Q: What chemical problem does this site pose?

A: The target, a histidine kinase from an unclassified Parcubacteria group organism, presents exposed hydrophobic side chains bordered by glutamates and basic residues. A binder has to cover the greasy surface while accommodating those charges. All structures and outcomes here are computed, with each effect inferred from a predicted complex and none measured.

Q: The target sequence is: MGSFHANKEKILEGNKKKKILIVDDEESIREIFEIFLKREGFDVSLAENGEEGIKAMESQNFDLVITDIDMPGKTNGFGVIEAAYRSAPEIKVIGWSGNITGKRADWFKERRISFFEKPIYPLSKLKEKIDELFVRELV

The starting 63-residue minibinder is: NEEEEEEDEALAAKADPDSEVGILLRILRVAWRHLKKTTSPKSRRILIKLIEGLREEVKELMQ

Predicted starting complex, target first:
Amino acid sequence: MGSFHANKEKILEGNKKKKILIVDDEESIREIFEIFLKREGFDVSLAENGEEGIKAMESQNFDLVITDIDMPGKTNGFGVIEAAYRSAPEIKVIGWSGNITGKRADWFKERRISFFEKPIYPLSKLKEKIDELFVRELV
Amino acid sequence: NEEEEEEDEALAAKADPDSEVGILLRILRVAWRHLKKTTSPKSRRILIKLIEGLREEVKELMQ
Repeated sequence: MGSFHANKEKILEGNKKKKILIVDDEESIREIFEIFLKREGFDVSLAENGEEGIKAMESQNFDLVITDIDMPGKTNGFGVIEAAYRSAPEIKVIGWSGNITGKRADWFKERRISFFEKPIYPLSKLKEKIDELFVRELV
Repeated sequence: NEEEEEEDEALAAKADPDSEVGILLRILRVAWRHLKKTTSPKSRRILIKLIEGLREEVKELMQ
């Protein structure tokens, strides 16, 4: 990826770029990360729970799903991840959680899925991981 | 705290809104707004940590 300015211009010149779905029940997280990722040039969609996330993936194609693991309700983040891979085996996934335990970390490691402690900072670290995931797609 | 929020707003008023620092300061403003509105202890904890991280990132960029 190029510099911040060059990357931004390239993404804005394209009619559509990489599409990211954020699944998180915290309104503040959805708003903050939507602002950040849109400014980084991504097309961002939001879902407030796992069920809505799955519905979104059924109606649209996403390049990356970022999901909270610890969502209340019928579908948690593990369920969102499983549904994502069933709908698009090449989809990129990032999970995040405020609760990092050894068993949870092992689950992601065994599946080679990126996992972050919430809230992630600096925000550039999230951007770096996203860019890294998409660069591997090009190879 | 209120002193930290006032500092962040003062910086936001002076920053180039399209700069990296300017973007972070606008996100920080949104985070402060949510912190004042929320009644959820979970949300408060997340927002406090996010604000601390954002403020640190701003300070590093301004050095």

Is p.Leu50Phe/p.Gly53His likely to make the binder stickier?

A: No, likely less sticky. In binder helix 3, Phe50 keeps leucine's contacts with target Ile32 and Pro119 and adds Phe33 and Leu123. His53 rests against target Tyr121, which glycine only grazes. These added contacts do not explain the decline, and the starting design remains the incumbent.

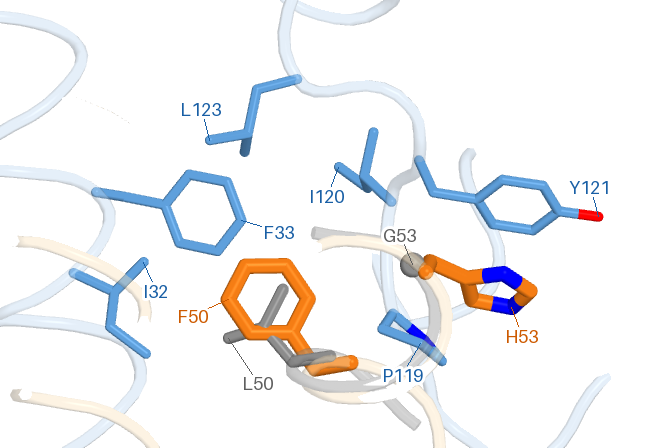
p.Leu50Phe/p.Gly53His near target Ile32, Phe33, Pro119, Tyr121 and Leu123, with old side chains gray, new ones orange and target residues blue. The close-ups each come from a single predicted structure, whose polar contacts are dashed; only those that persist from model to model count as bonds in the text.

Q: Should I expect p.Ile23Thr/p.Leu47Tyr to leave binding intact, or change it?

A: Expect a change, much for the worse. Thr23, in binder helix 2, still lies against target Arg39 and adds a hydrogen bond to it. Tyr47 keeps leucine's contact with target Ser28 and hydrogen-bonds to Glu26 and Ser28. Such bonds may not repay the cost of stripping water from polar groups.

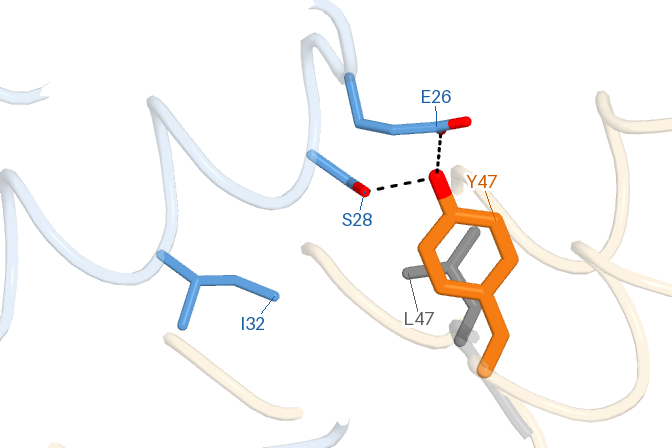
p.Leu47Tyr with target Glu26, Ser28 and Ile32.

Q: Would the p.Val30Ser/p.Leu47Asp mutant bind less well than the incumbent?

A: Yes, less well in the prediction. Ser30 hydrogen-bonds to target Glu31, which valine packs against, and touches Ile32. Asp47 leaves target Ser28 for Pro119. The pose shifts: binder Lys42 gains a salt bridge to target Glu117, but Ile27 loses target Ile32 and His34 loses target Glu27 and its bond to Glu31.

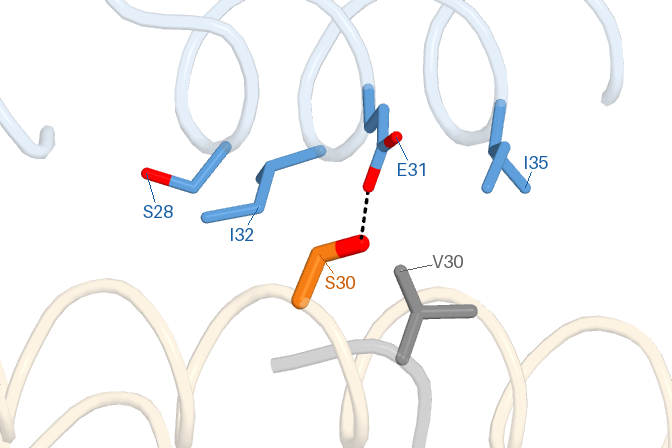
p.Val30Ser with target Ser28, Glu31, Ile32 and Ile35.

Q: Is p.Asp18Phe/p.Ala31Leu a stronger or weaker binder?

A: Predicted to be far weaker. The binder's loop residue Asp18 originally just brushes target Arg39, and Ala31 brushes target Ile32. With both enlarged, no reliable pose emerges, so the cause is uncertain.

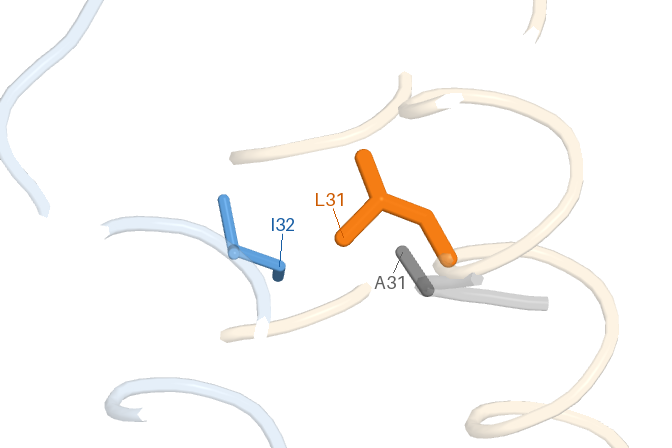
p.Ala31Leu with target Ile32.

Q: Up, down, or flat: predicted binding after p.Leu24Lys/p.Ser43Asn?

A: Up, and this mutant becomes the incumbent. Asn43 keeps serine's hydrogen bond to target Glu26, packs against that residue and adds a bond to Ser28, plausibly because an amide both donates and accepts. Lys24 gives up leucine's faint touch on target Leu123. Binder Arg26 also gains target Ile35, and Ile46 gains target Lys118. Neither substitution can take sole credit.

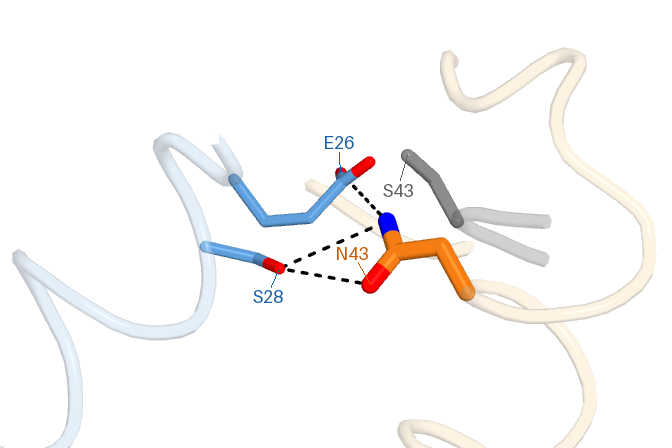
p.Ser43Asn with target Glu26 and Ser28.

Q: Is p.Ile46Leu/p.Leu47Val likely to make it stickier?

A: No, likely less sticky. Leu46 keeps target Pro119 but loses Lys118, while the shorter Val47 leaves target Ser28 and hardly reaches Pro119. Despite new packing along helix 2, binder His34 and Asn43 lose their hydrogen bonds to target Glu31 and Glu26, respectively, which may account for the drop.

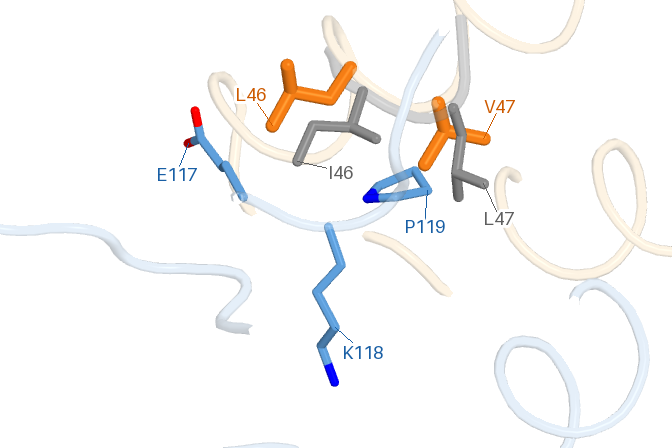
p.Ile46Leu/p.Leu47Val with target Glu117, Lys118 and Pro119, the old binder overlaid on the new pose.

Q: Should I expect p.Glu20Arg/p.Asn43Tyr to preserve binding?

A: No, expect it to worsen. Glu20 skims target Arg39, whereas Arg20 finds no lasting partner. Tyr43 still leans on target Glu26, but trades the bonds to Glu26 and Ser28 for one to Lys118, perhaps being too long for the original pair.

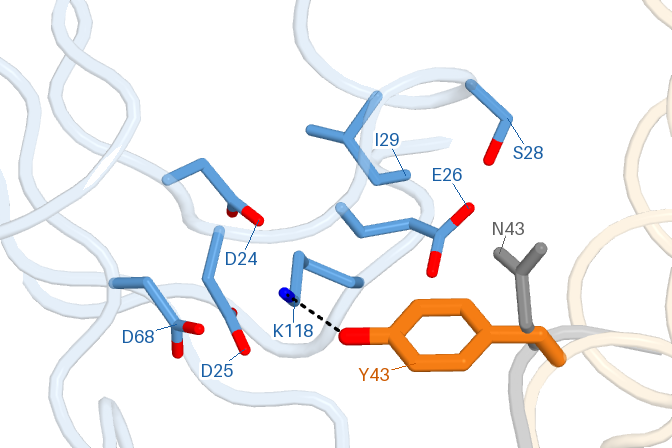
p.Asn43Tyr with target Glu26, Ser28 and Lys118.

Q: Would p.Asn43His/p.Leu50Lys bind less well than the incumbent?

A: Yes, far less well by prediction, with no dependable pose. The substitutions remove the amide bonded to target Glu26 and Ser28 and the leucine against target Pro119. Burying lysine's charge among hydrophobic residues could be costly, though that is only an inference.

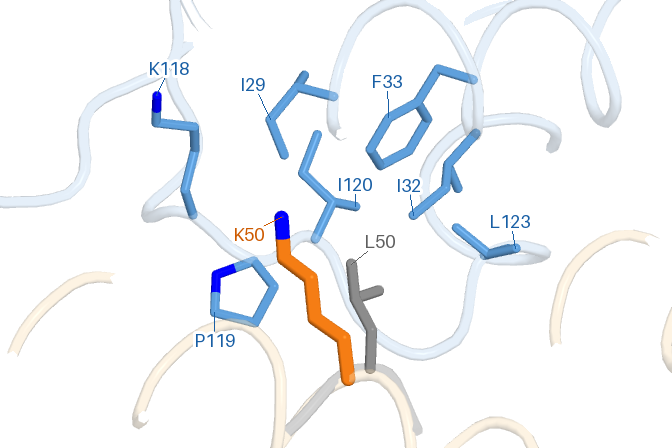
p.Leu50Lys, overlaid on the earlier design's pose, with target Ile29, Ile32, Phe33, Pro119 and Leu123.

Q: Is p.Asn43Gln/p.Ile46Glu stronger or weaker?

A: Weaker, as modelled. The longer Gln43 keeps the bond to target Ser28 but loses Glu26. Glu46 retains target Pro119, loses Lys118 and brings its negative charge close to target Glu26, where repulsion is likely.

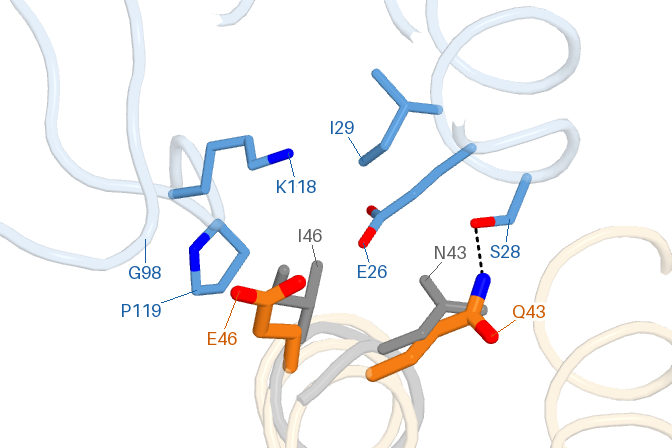
p.Asn43Gln/p.Ile46Glu with target Glu26, Ser28, Lys118 and Pro119.

Q: Up, down, or flat: predicted binding after p.Ile23Met/p.Ala31Val?

A: Sharply down. Met23 reaches target Phe36 as well as Arg39, and Val31 presses on target Ile32, which alanine scarcely meets. Binder Val30 picks up target Ile35, but Arg26 loses it and Ile27 loses target Ile32. The added bulk may displace existing packing.

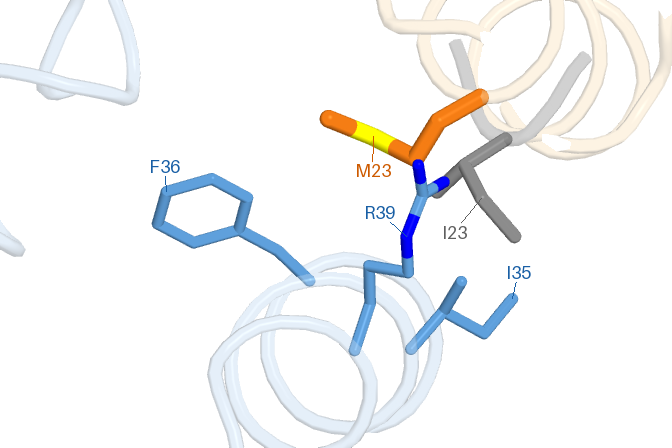
p.Ile23Met with target Ile35, Phe36 and Arg39.

Q: Is p.Ile23Tyr/p.Ile27Trp likely to make it stickier?

A: No, likely much less sticky. Tyr23 stays against target Arg39. Trp27 keeps target Ile35 and Phe36 but exchanges Ile32 for Leu123. Binder Asp18 loses a backbone hydrogen bond to target Arg39, and Arg26 loses target Ile35, suggesting that the rings fit this patch poorly.

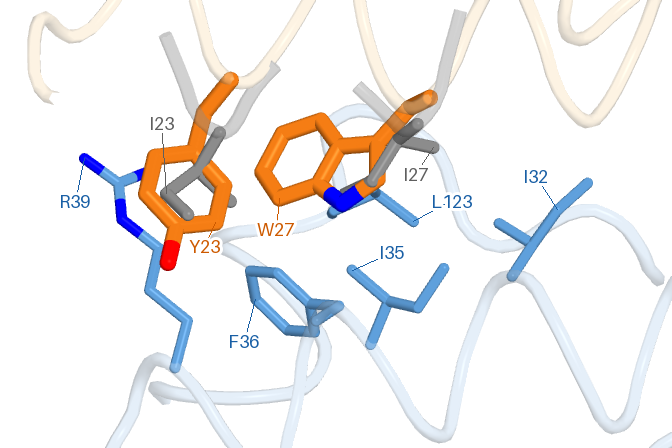
p.Ile23Tyr/p.Ile27Trp with target Ile32, Ile35, Phe36, Arg39 and Leu123.

Q: Should I expect p.Glu20Tyr/p.Ile23Ala to leave binding intact, or change it?

A: Expect a change for the worse. Tyr20, like glutamate, only grazes target Arg39. Ala23 still contacts that arginine, though a methyl group presumably covers less of it than isoleucine does.

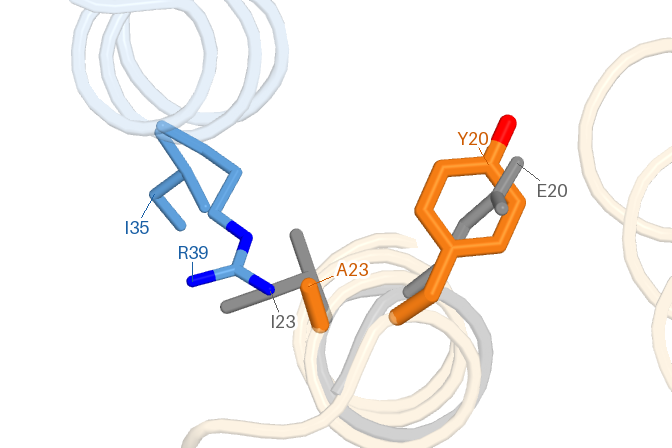
p.Glu20Tyr/p.Ile23Ala with target Ile35 and Arg39.

Q: Would p.Glu9Asp/p.Ile46Asn bind less well?

A: No, about as well in the prediction, and the incumbent stays. Position 9, in binder helix 1, has no steady target contact either way. Asn46 keeps target Pro119 but loses Lys118, and binder Leu50 slips off Pro119. Those particular contacts appear dispensable here.

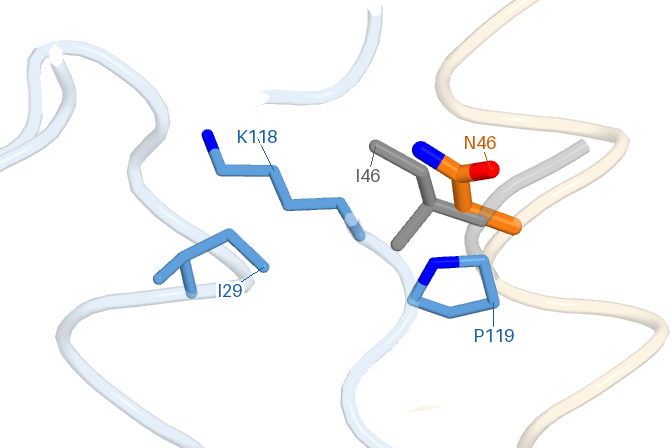
p.Ile46Asn with target Ile29, Lys118 and Pro119.

Q: Is p.His34Phe/p.Lys49Phe stronger or weaker?

A: Neither: it is predicted to be on par, so it is not carried forward. Phe34 keeps target Glu27 and Ser28 but replaces histidine's hydrogen bond to Glu31 with packing. Phe49 adds target Tyr121 to lysine's contact with Pro119. A loss and a gain may cancel.

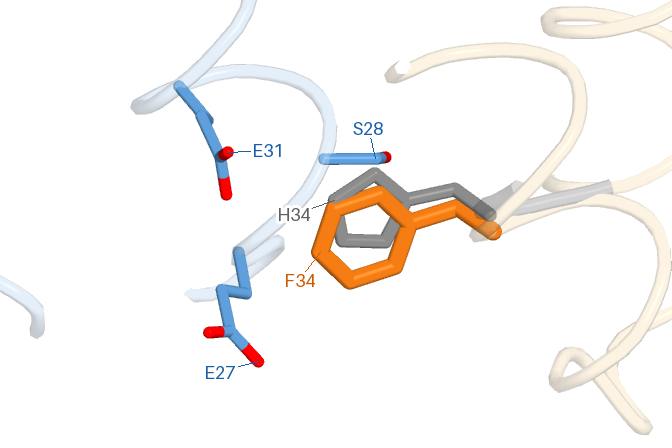
p.His34Phe with target Glu27, Ser28 and Glu31.

Q: Up, down, or flat: predicted binding after p.Ile23Leu/p.Glu56Arg?

A: Up, giving a new incumbent. Leu23 lies against target Arg39 as isoleucine does, and position 56 has no stable target contact before or after. Leucine's shape or helix preference might help, as might the charge reversal, but the contacts do not settle it.

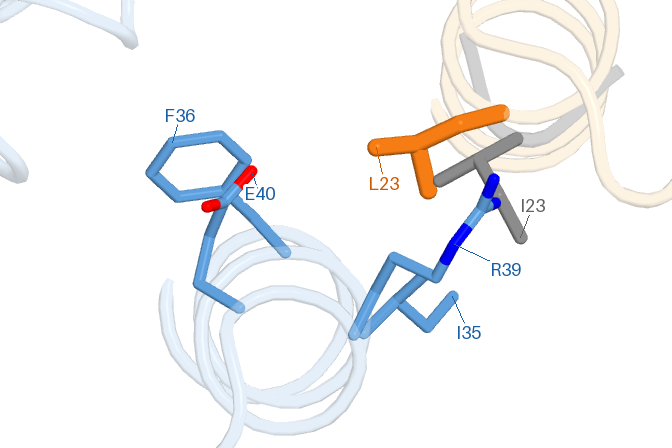
p.Ile23Leu with target Ile35, Phe36, Arg39 and Glu40.

Q: Is p.Leu23Lys/p.Val30Ile likely to make it stickier?

A: No, likely far less sticky. Lys23 still meets target Arg39, now pairing like charges. Ile30 keeps target Glu31 but swaps Ile32 for Ile35, which binder Ile27 loses while gaining target Leu123. Binder Asp18 and Ser19 lose backbone bonds to target Arg39, and a new Pro17 backbone bond and Asp18 salt bridge to it apparently fail to compensate.

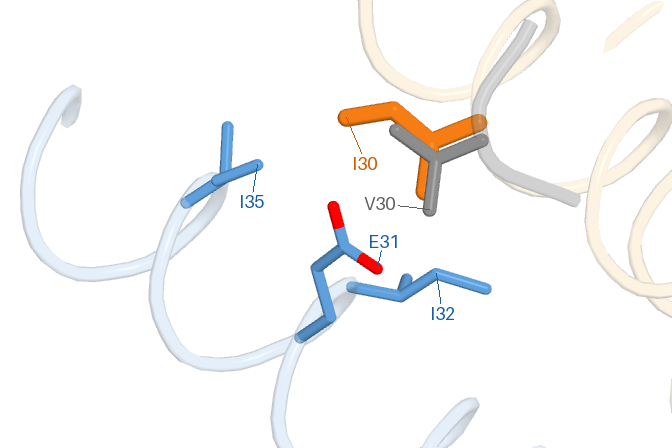
p.Val30Ile with target Glu31, Ile32 and Ile35.

Q: Should I expect p.Asn1Gln/p.Lys49Phe to leave binding intact, or change it?

A: Expect a change for the better, and both substitutions are kept. Position 1 makes no steady target contact as either amide. Phe49 again adds target Tyr121 to Pro119, this time with binder His34 retained. An aromatic ring suits proline and tyrosine, making Phe49 the likelier contributor, although it is never tested alone.

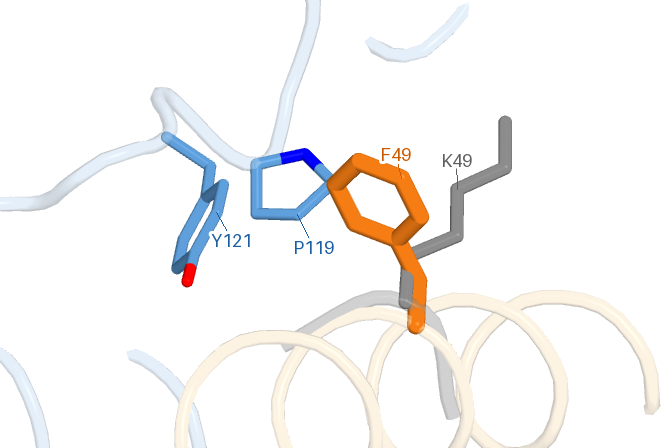
p.Lys49Phe with target Pro119 and Tyr121.

Q: Which design is best overall?

A: That last mutant, which carries p.Asn1Gln/p.Ile23Leu/p.Leu24Lys/p.Ser43Asn/p.Lys49Phe/p.Glu56Arg. It has a confidently modelled interface and is predicted to bind far better than the start.

Its sequence is: QEEEEEEDEALAAKADPDSEVGLKLRILRVAWRHLKKTTSPKNRRILIFLIEGLRREVKELMQ

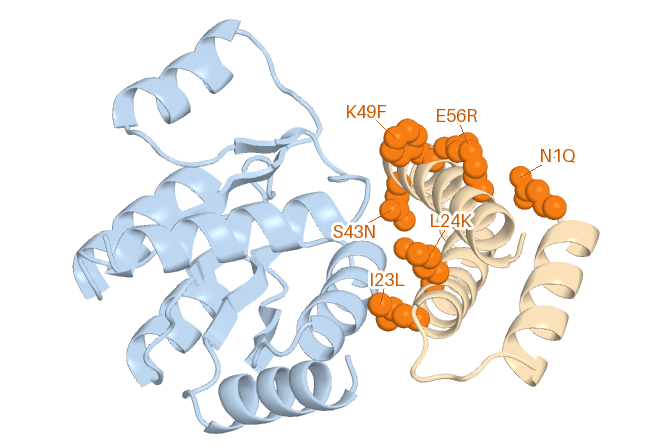
The final complex, with the target pale blue, the binder pale orange and side chains that differ from the start as orange spheres.

Q: What does this target want from a binder?

A: The predictions favor medium aliphatic side chains along binder helix 2: Leu23 against target Arg39, Ile27 on target Ile32, Ile35 and Phe36, and Val30 on target Glu31 and Ile32. On helix 3 they favor Leu47 against target Ser28, Leu50 on target Pro119, and an aromatic Phe49 across target Pro119 and Tyr121. Binder position 46 seems to accept isoleucine or asparagine.

At the acidic edge they favor a short amide, binder Asn43, bonding to target Glu26 and Ser28. Binder His34 and Arg33 pair with target Glu31, and Lys37 with target Glu27, though those two salt bridges go untested.

They disfavor extra bulk at binder positions 27, 31 and 43, charge at 47 or 50, and like charges beside target Glu26 or Arg39. These lessons come from paired substitutions, so each is tentative, and extra contacts alone do not ensure better predicted binding.